# Mutating a nanobody against a Lacrimispora immunity protein

The target is a contact-dependent growth inhibition system immunity protein from Lacrimispora.

Target sequence: MDENKTIRVIYKLDYDKSNLNSGLVNWYNHLLDKKVDELDVVDVSKMIRQDILKEVAIDRAIDLFLSNPFDGEMQDGDLLTLLISINSNLIKNRKKCEDLSNAITELESSYLNFDWPDNQSKVLFKENLITFKQNINS

Starting nanobody, numbered sequentially along the chain: EVQLVESGGGLVQPGGSLRLSCAASGYTSSINIVGWYRQAPGKGREFVAAIDKEDDTDYADSVKGRFTISRDNSKNTVYLQMNSLRAEDTAVYYCAALDLSDGPVAYWGQGTQVTVSS

Predicted structure:
């Protein structure tokens, strides 16, 4: 993937011109001007929930998770919550699947070292790790 | 391909109410936004309201507080509840759907006439 090109250029997309005055349309047109490595957790979360360029968003979300497994749109750990919500057959990169499996195995114990704001968040993260591991291995 | 069919237009007195329906058929799972435009005779098409997959809504200033957009996913139908209607709301109302999944594709309905007259 060309790191210097925007999403619009890489995927040969057009800006929406419908004049449907929606916050989603405005966000979409700005999204197209970003490079893939400029997509943050907020961007990929919205892309996945809205089913917009979903394969791009999933691939980037995996990279964000591998870099910071505790990242989140609203709360620490929300990125993992997002990842368990996707159909695992959409994770097509075999190397990234291996990297995810290795990361999850390490996190099953090391997640306790993260500075959790409350016990509920910590318990949910562990439950979501188990779910994600099952999703990847199925 | 997506097809949109509007219904619910008609003649109503000022202060009255109407509910427009936009029924979608075909490959609708990819639709991100459904919205309403209106066009009065001799004027350009103007945005009225929109609702996205996450039920976030947007309204034109001229209709805020009077119109409510909503969705019934079980019927693939979006509604525009139009209350406190005024003469200036008289127009053909068009439903539009926007698929943003792999780039913007817009679909339009045929329009339904709303006439507000005493």

All structures and binding effects described here are computed predictions, not measurements.

## Round 1: I33D/D102G

In the nanobody, Ile33 of CDR1 rests against target Leu20 and Leu24, while Asp102 of CDR3 only grazes the target. The mutations are expected to enhance affinity, and the variant becomes the parent sequence for what follows.

Asp33 stays against target Leu24 and hydrogen-bonds to Ser22; Gly102 makes no lasting contact. In the framework, Phe47 gains contact with target Ser22 and Trp108 with target Leu20, while Tyr37 releases target Ser18 and Asn19. Pairing a carboxylate with the serine hydroxyl plausibly helps, though neither mutation is tested alone.

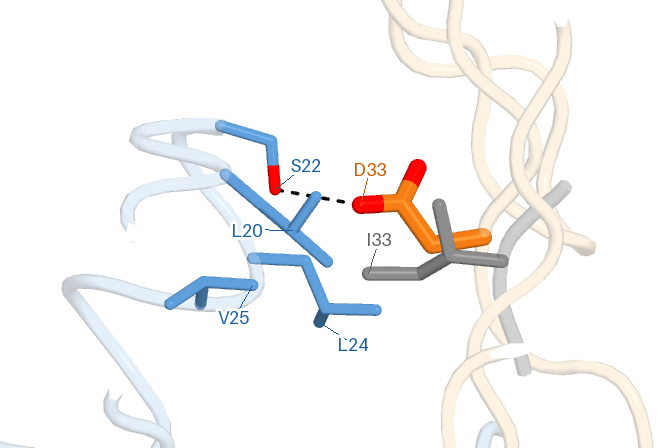
I33D beside target Leu20, Ser22 and Leu24, with the old side chain gray, the new one orange and target residues blue. These views use one predicted model apiece and draw its polar contacts as dashes; some don't hold up in repeat predictions, and the text doesn't count them.

## Round 2: L98I/L100P

In CDR3, Leu98 touches target Leu20, and Leu100 sits against target Leu24, Tyr28 and Ile52. This variant is predicted to bind far worse. The model cannot place it reliably, perhaps because proline constrains the loop and covers less of that hydrophobic patch.

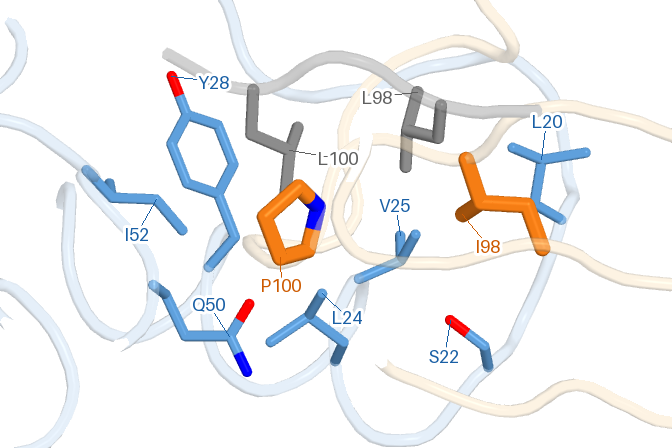
L98I/L100P overlaid on the parent's pose, near target Leu20, Leu24, Tyr28 and Ile52.

## Round 3: D58Y/L100N

Asp58 of CDR2 hydrogen-bonds to the backbone of target Gly23, and nanobody Leu100 covers the hydrophobic patch. By the model, the double mutant is much less likely to bind. No dependable complex emerges. Tyrosine may be too bulky to keep the backbone bond, and asparagine is a polar partner for a nonpolar surface.

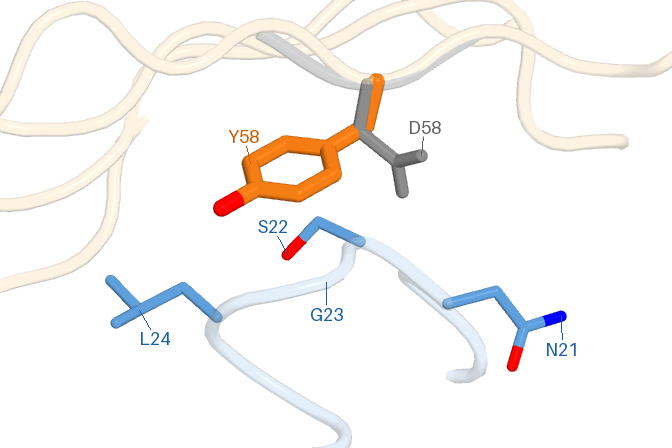
D58Y overlaid on the parent's pose, near target Ser22 and Gly23.

## Round 4: N32S/K53D

Asn32 of CDR1 and Lys53 of CDR2 both hydrogen-bond to the backbone of target Gln50. Asn32 also bonds to its side chain and touches target Ile52. The pair is predicted to diminish binding sharply, leaving the bound arrangement uncertain. Serine may be too short, and Asp53 could repel target Asp51.

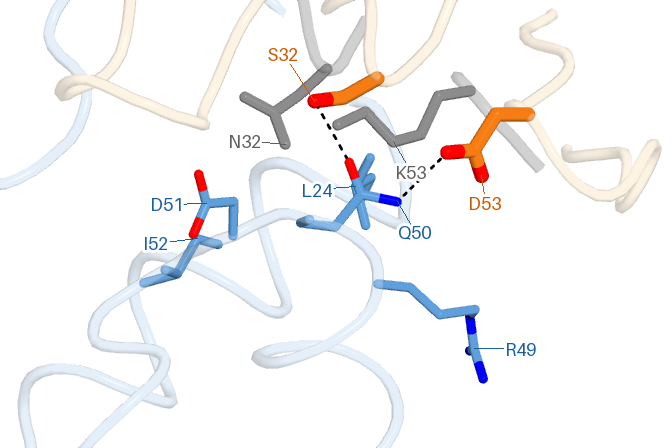
N32S/K53D with target Gln50, Asp51 and Ile52.

## Round 5: L98R/L100F

Arginine replaces the CDR3 leucine on target Leu20, and phenylalanine replaces the one on target Leu24, Tyr28 and Ile52. These changes are expected to reduce affinity greatly. With no trustworthy structure, a charge beside target Leu20 and crowding by the rigid ring are only possible explanations.

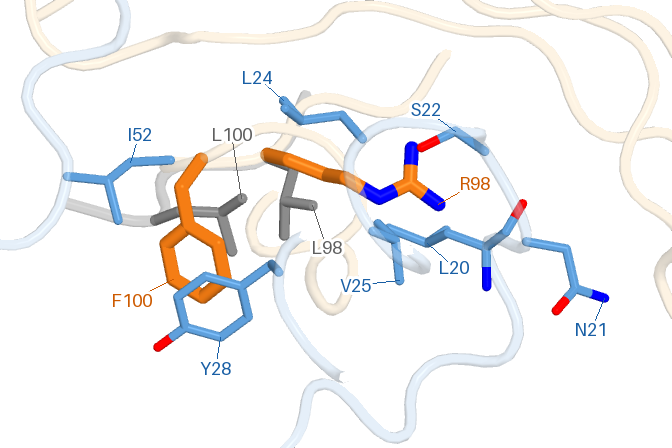
L98R/L100F overlaid on the parent's pose, near target Leu20, Leu24, Tyr28 and Ile52.

## Round 6: E54R/P104L

Glu54 of CDR2 forms a salt bridge with target Arg49 and a hydrogen bond with Gln50. Pro104 of CDR3 lies against target Asp16 and Tyr28. The variant is predicted to bind worse than the parent sequence.

Arg54 puts a positive charge beside target Arg49, Leu104 trades target Tyr28 for Leu20 and Val25, and nanobody Asn32 loses its bond to the target Gln50 side chain. Turning attraction into repulsion probably contributes.

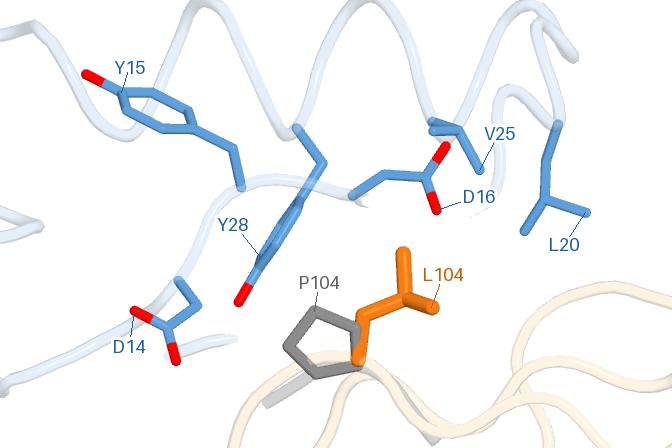
P104L among target Asp16, Leu20, Val25 and Tyr28.

## Round 7: D33E/P104N

Nanobody Asp33 bonds to target Ser22 and touches Leu24, while nanobody Pro104 contacts target Asp16 and Tyr28. Predicted binding is essentially unchanged, and the parent sequence is kept.

Glu33 reproduces the aspartate's contacts, suggesting that a longer acid fits. Asn104 hydrogen-bonds to target Asp16 and the backbone of Asp14 and Tyr15, but leaves Tyr28, so gains and losses may cancel.

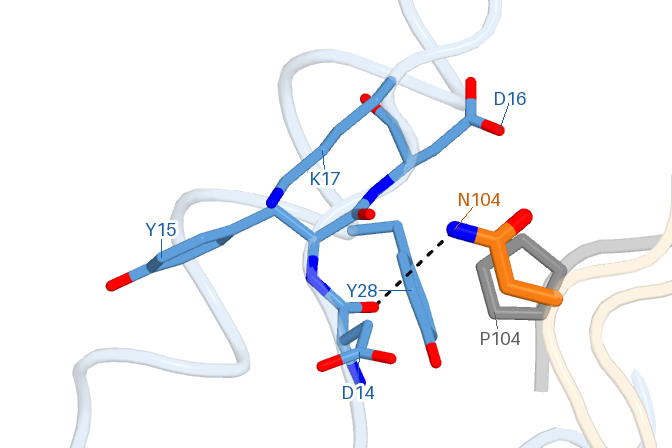
P104N with target Asp14, Tyr15, Asp16 and Tyr28.

## Round 8: L100R/P104I

Both CDR3 residues touch target Tyr28, with Leu100 also reaching target Leu24 and Ile52, and Pro104 target Asp16. The model rates this mutant far less likely to bind and finds no convincing placement for it. Burying arginine's charge in the hydrophobic patch is a likely cost.

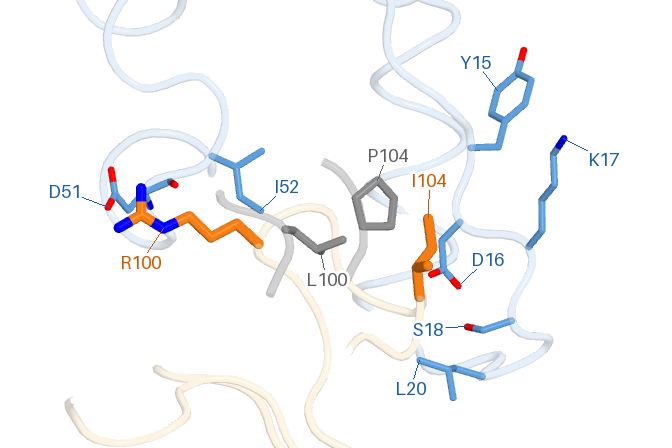
L100R/P104I overlaid on the parent's pose, near target Asp16, Leu20 and Ile52.

## Round 9: D33I/K53R

Nanobody Asp33, the partner of target Ser22, reverts to isoleucine, and nanobody Lys53, on target Gln50, becomes arginine. Together they are expected to reduce affinity.

Arg53 keeps the lysine's contacts. Ile33 regains target Leu20 but cannot bond to Ser22, and the contacts that framework Phe47 and Trp108 gained in round 1 disappear. This supports a role for the acid, although K53R may share the blame.

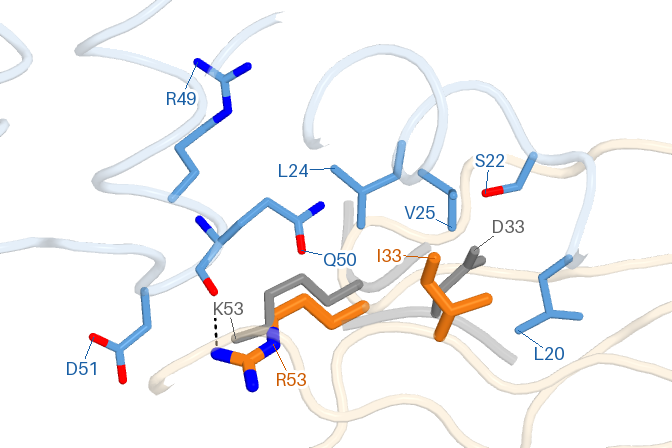
D33I/K53R with target Leu20, Ser22, Leu24 and Gln50.

## Round 10: D33N/S101A

Nanobody Asp33 engages target Ser22 and Leu24, whereas Ser101 of CDR3 merely brushes target Asp51. The variant is predicted to bind much worse, and its position is unresolved. Asparagine resembles aspartate in shape, so charge may matter, though alanine could also affect CDR3.

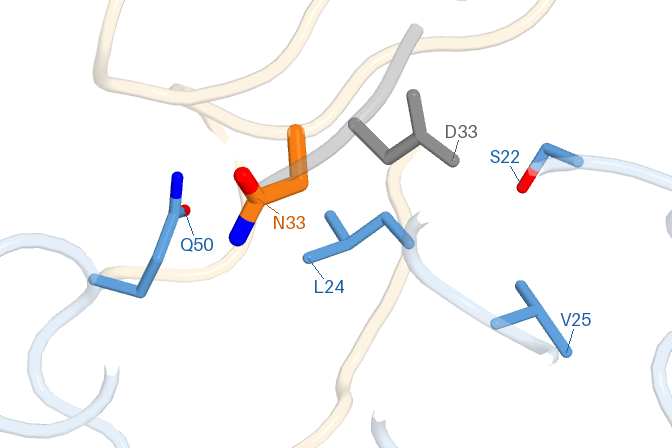
D33N beside target Ser22 and Leu24.

## Round 11: N32S/K53R

Nanobody Asn32 and Lys53 both hold target Gln50, and Asn32 also touches target Ile52. The substitutions are predicted to diminish binding.

Arg53 keeps its hold and adds a salt bridge to target Asp51, but Ser32 scarcely reaches the target. The new ion pair apparently cannot make up for the asparagine's lost contacts.

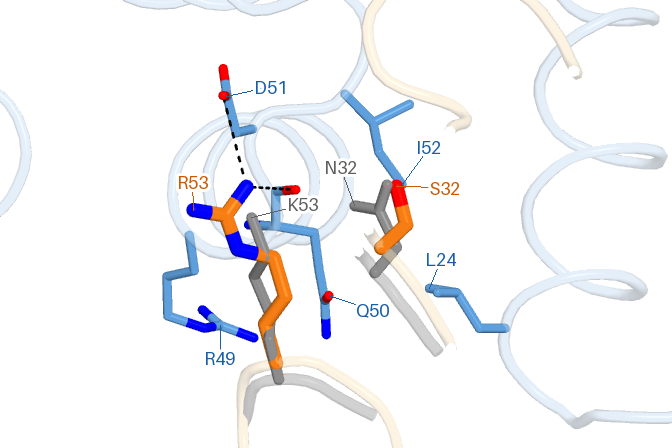
N32S/K53R with target Gln50, Asp51 and Ile52.

## Round 12: D33G/P104L

Glycine removes the CDR1 side chain facing target Ser22 and Leu24, and leucine replaces the CDR3 proline on target Asp16 and Tyr28. Binding becomes far less likely, by the model.

Leu104 keeps the proline's partners and adds target Tyr15. Gly33 only skims target Leu24, and nanobody Asn32 loses its bond to the target Gln50 side chain, suggesting a loosened CDR1.

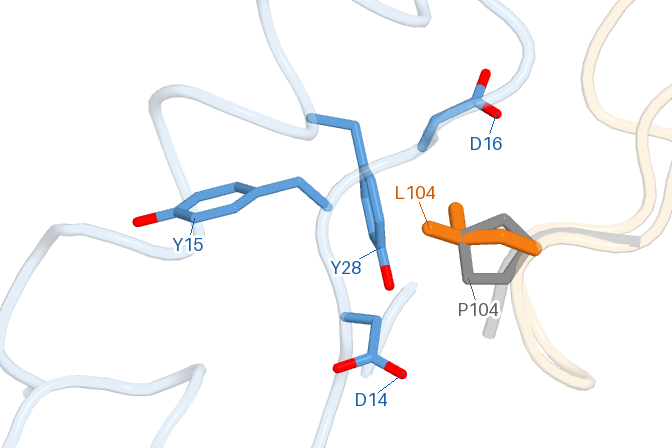
P104L beside target Tyr15, Asp16 and Tyr28.

## Round 13: N32H/D33N

These CDR1 neighbors contact target Gln50 and Ile52 through Asn32, and target Ser22 and Leu24 through Asp33. Mutating both is expected to reduce affinity severely.

His32 bonds to the backbone of target Gln50 and Asp51 but misses the Gln50 side chain, while Asn33 preserves the aspartate's contacts. Such modest differences do not explain so large a drop; the missing charge may contribute.

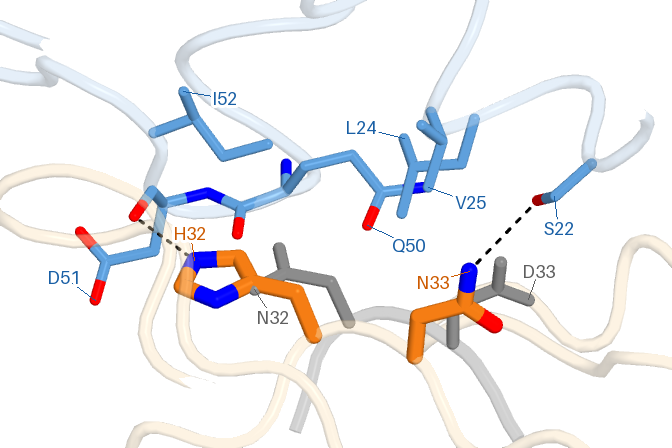
N32H/D33N with target Ser22, Gln50 and Asp51.

## Round 14: L100I/P104Y

In CDR3, Leu100 covers target Leu24, Tyr28 and Ile52, and Pro104 meets target Asp16 and Tyr28. The pair is predicted to boost binding, and both mutations enter the parent sequence.

Ile100 retains the leucine's partners. Tyr104 retains the proline's and adds a hydrogen bond to target Asp16, while nanobody Ser101 settles against target Asp51. Adding a polar bond while preserving packing may explain the gain, but the individual contributions are unknown.

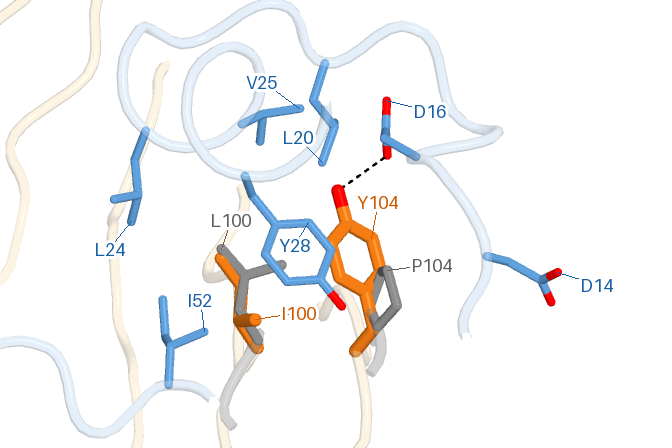
L100I/P104Y among target Asp16, Leu24, Tyr28 and Ile52.

## Round 15: N32S/D33S

Serines replace the CDR1 residues that hydrogen-bond to target Gln50 and Ser22. Compared with the new parent sequence, this variant is predicted to bind far worse, and it has no well-defined complex. Serine can form hydrogen bonds but probably lacks the reach or charge needed here.

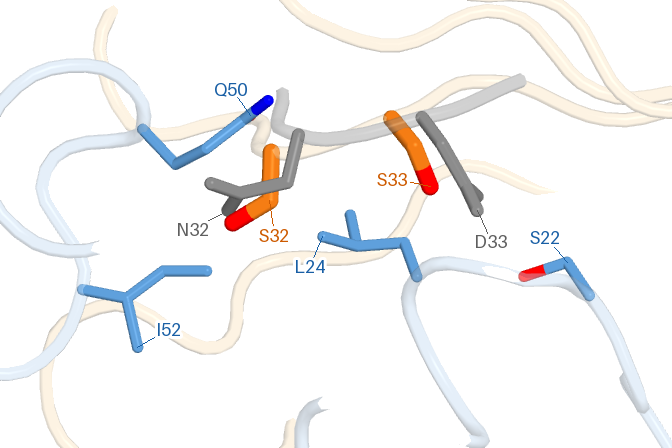
N32S/D33S with target Ser22, Leu24, Gln50 and Ile52.

## Round 16: A50G/S101I

Ala50 of CDR2 lightly touches target Ser22. Nanobody Ser101 now hydrogen-bonds to the backbone of target Gln50 and Asp51. The mutations are expected to reduce affinity substantially, and no reliable contacts can be assigned. Isoleucine, bulkier and without a hydroxyl, may fit poorly against that backbone, while glycine may loosen CDR2.

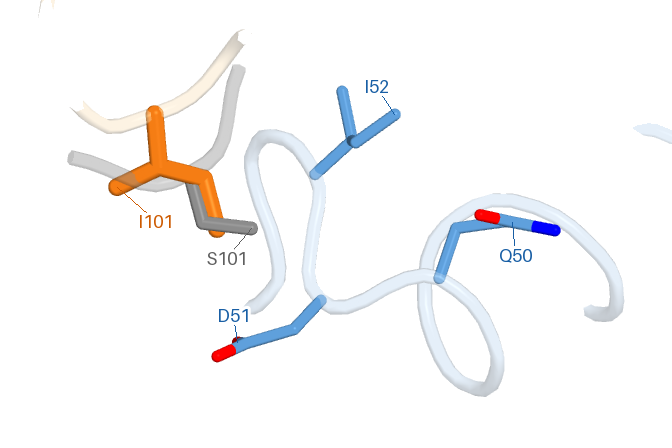
S101I beside target Gln50, Asp51 and Ile52.

## Round 17: I100M/Y104T

Nanobody Ile100 occupies the hydrophobic patch, and Tyr104 bonds to target Asp16 while leaning on target Tyr28. By the model, the mutant is less likely to bind.

Both replacements keep the same partners, although nanobody Ser101 no longer nestles against target Asp51. The contacts explain little; methionine's flexibility or threonine's smaller surface may give a poorer fit.

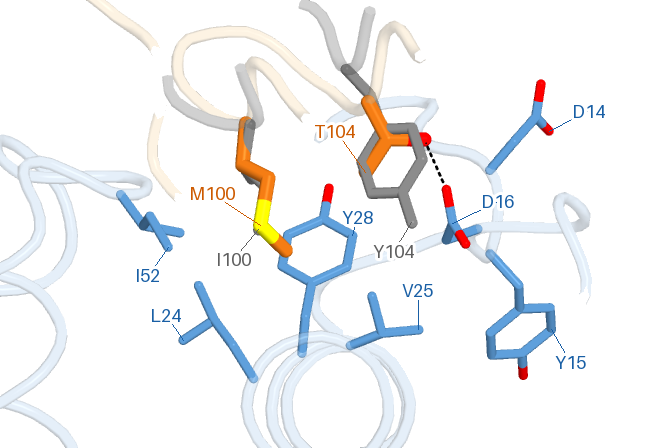
I100M/Y104T among target Asp16, Leu24, Tyr28 and Ile52.

## Round 18: K53S/D58M

In CDR2, Lys53 lies along target Gln50 and bonds to its backbone, and Asp58 bonds to the backbone of target Gly23. This pair is predicted to diminish binding greatly, with no clear bound orientation. Serine may offer too little packing surface, and methionine is unlikely to replace the carboxylate as a hydrogen-bond acceptor.

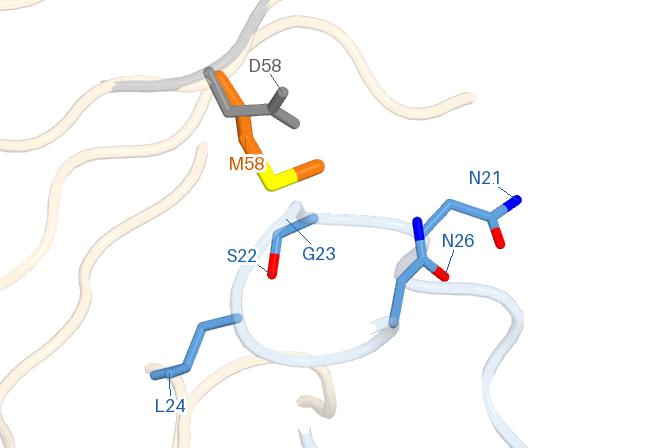
D58M overlaid on the parent's pose, near target Asn21, Ser22 and Gly23.

## The final design: I33D/L100I/D102G/P104Y

The best design carries the mutations of rounds 1 and 14 and is predicted to bind far better than the starting nanobody, with a confidently modelled interface.

Final sequence: EVQLVESGGGLVQPGGSLRLSCAASGYTSSINDVGWYRQAPGKGREFVAAIDKEDDTDYADSVKGRFTISRDNSKNTVYLQMNSLRAEDTAVYYCAALDISGGYVAYWGQGTQVTVSS

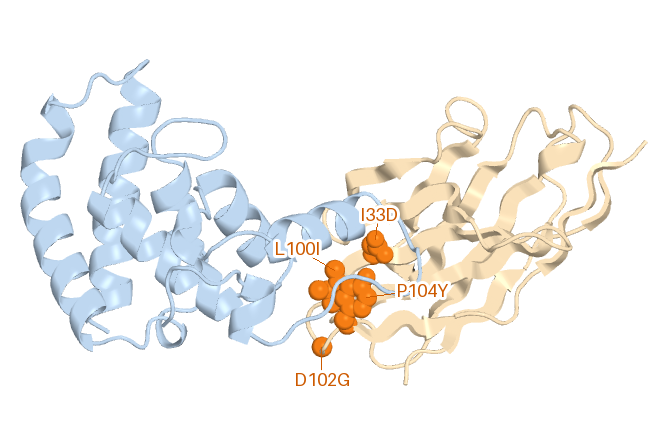
The final complex, with the target pale blue, the nanobody pale orange and side chains that differ from the start as orange spheres.

## What this target wants from a binder

The predictions favor aliphatic packing surrounded by well-matched polar contacts, though paired mutations make each single-position preference an inference. Nanobody position 100 suits isoleucine or leucine against target Leu24, Tyr28 and Ile52, while nanobody Leu98, Tyr37 and Trp108 cover target Leu20. At position 104, the favored tyrosine combines a bond to target Asp16 with packing against target Tyr28.

Among the nanobody's polar positions, the model prefers an acid at 33 facing target Ser22, Asn32 and Lys53 on target Gln50, and Glu54 opposite target Arg49. Nanobody Asp52 also bonds to target Gln50, and nanobody Asp58 and Ser101 hold the target's backbone.

The predictions argue against proline, polar, charged or aromatic residues at nanobody position 100, neutral residues at 33, serine or histidine at 32, positive charge at 54, and bulky hydrophobic residues at 58 or 101. An added hydrogen bond or salt bridge is most promising when the existing contacts survive alongside it.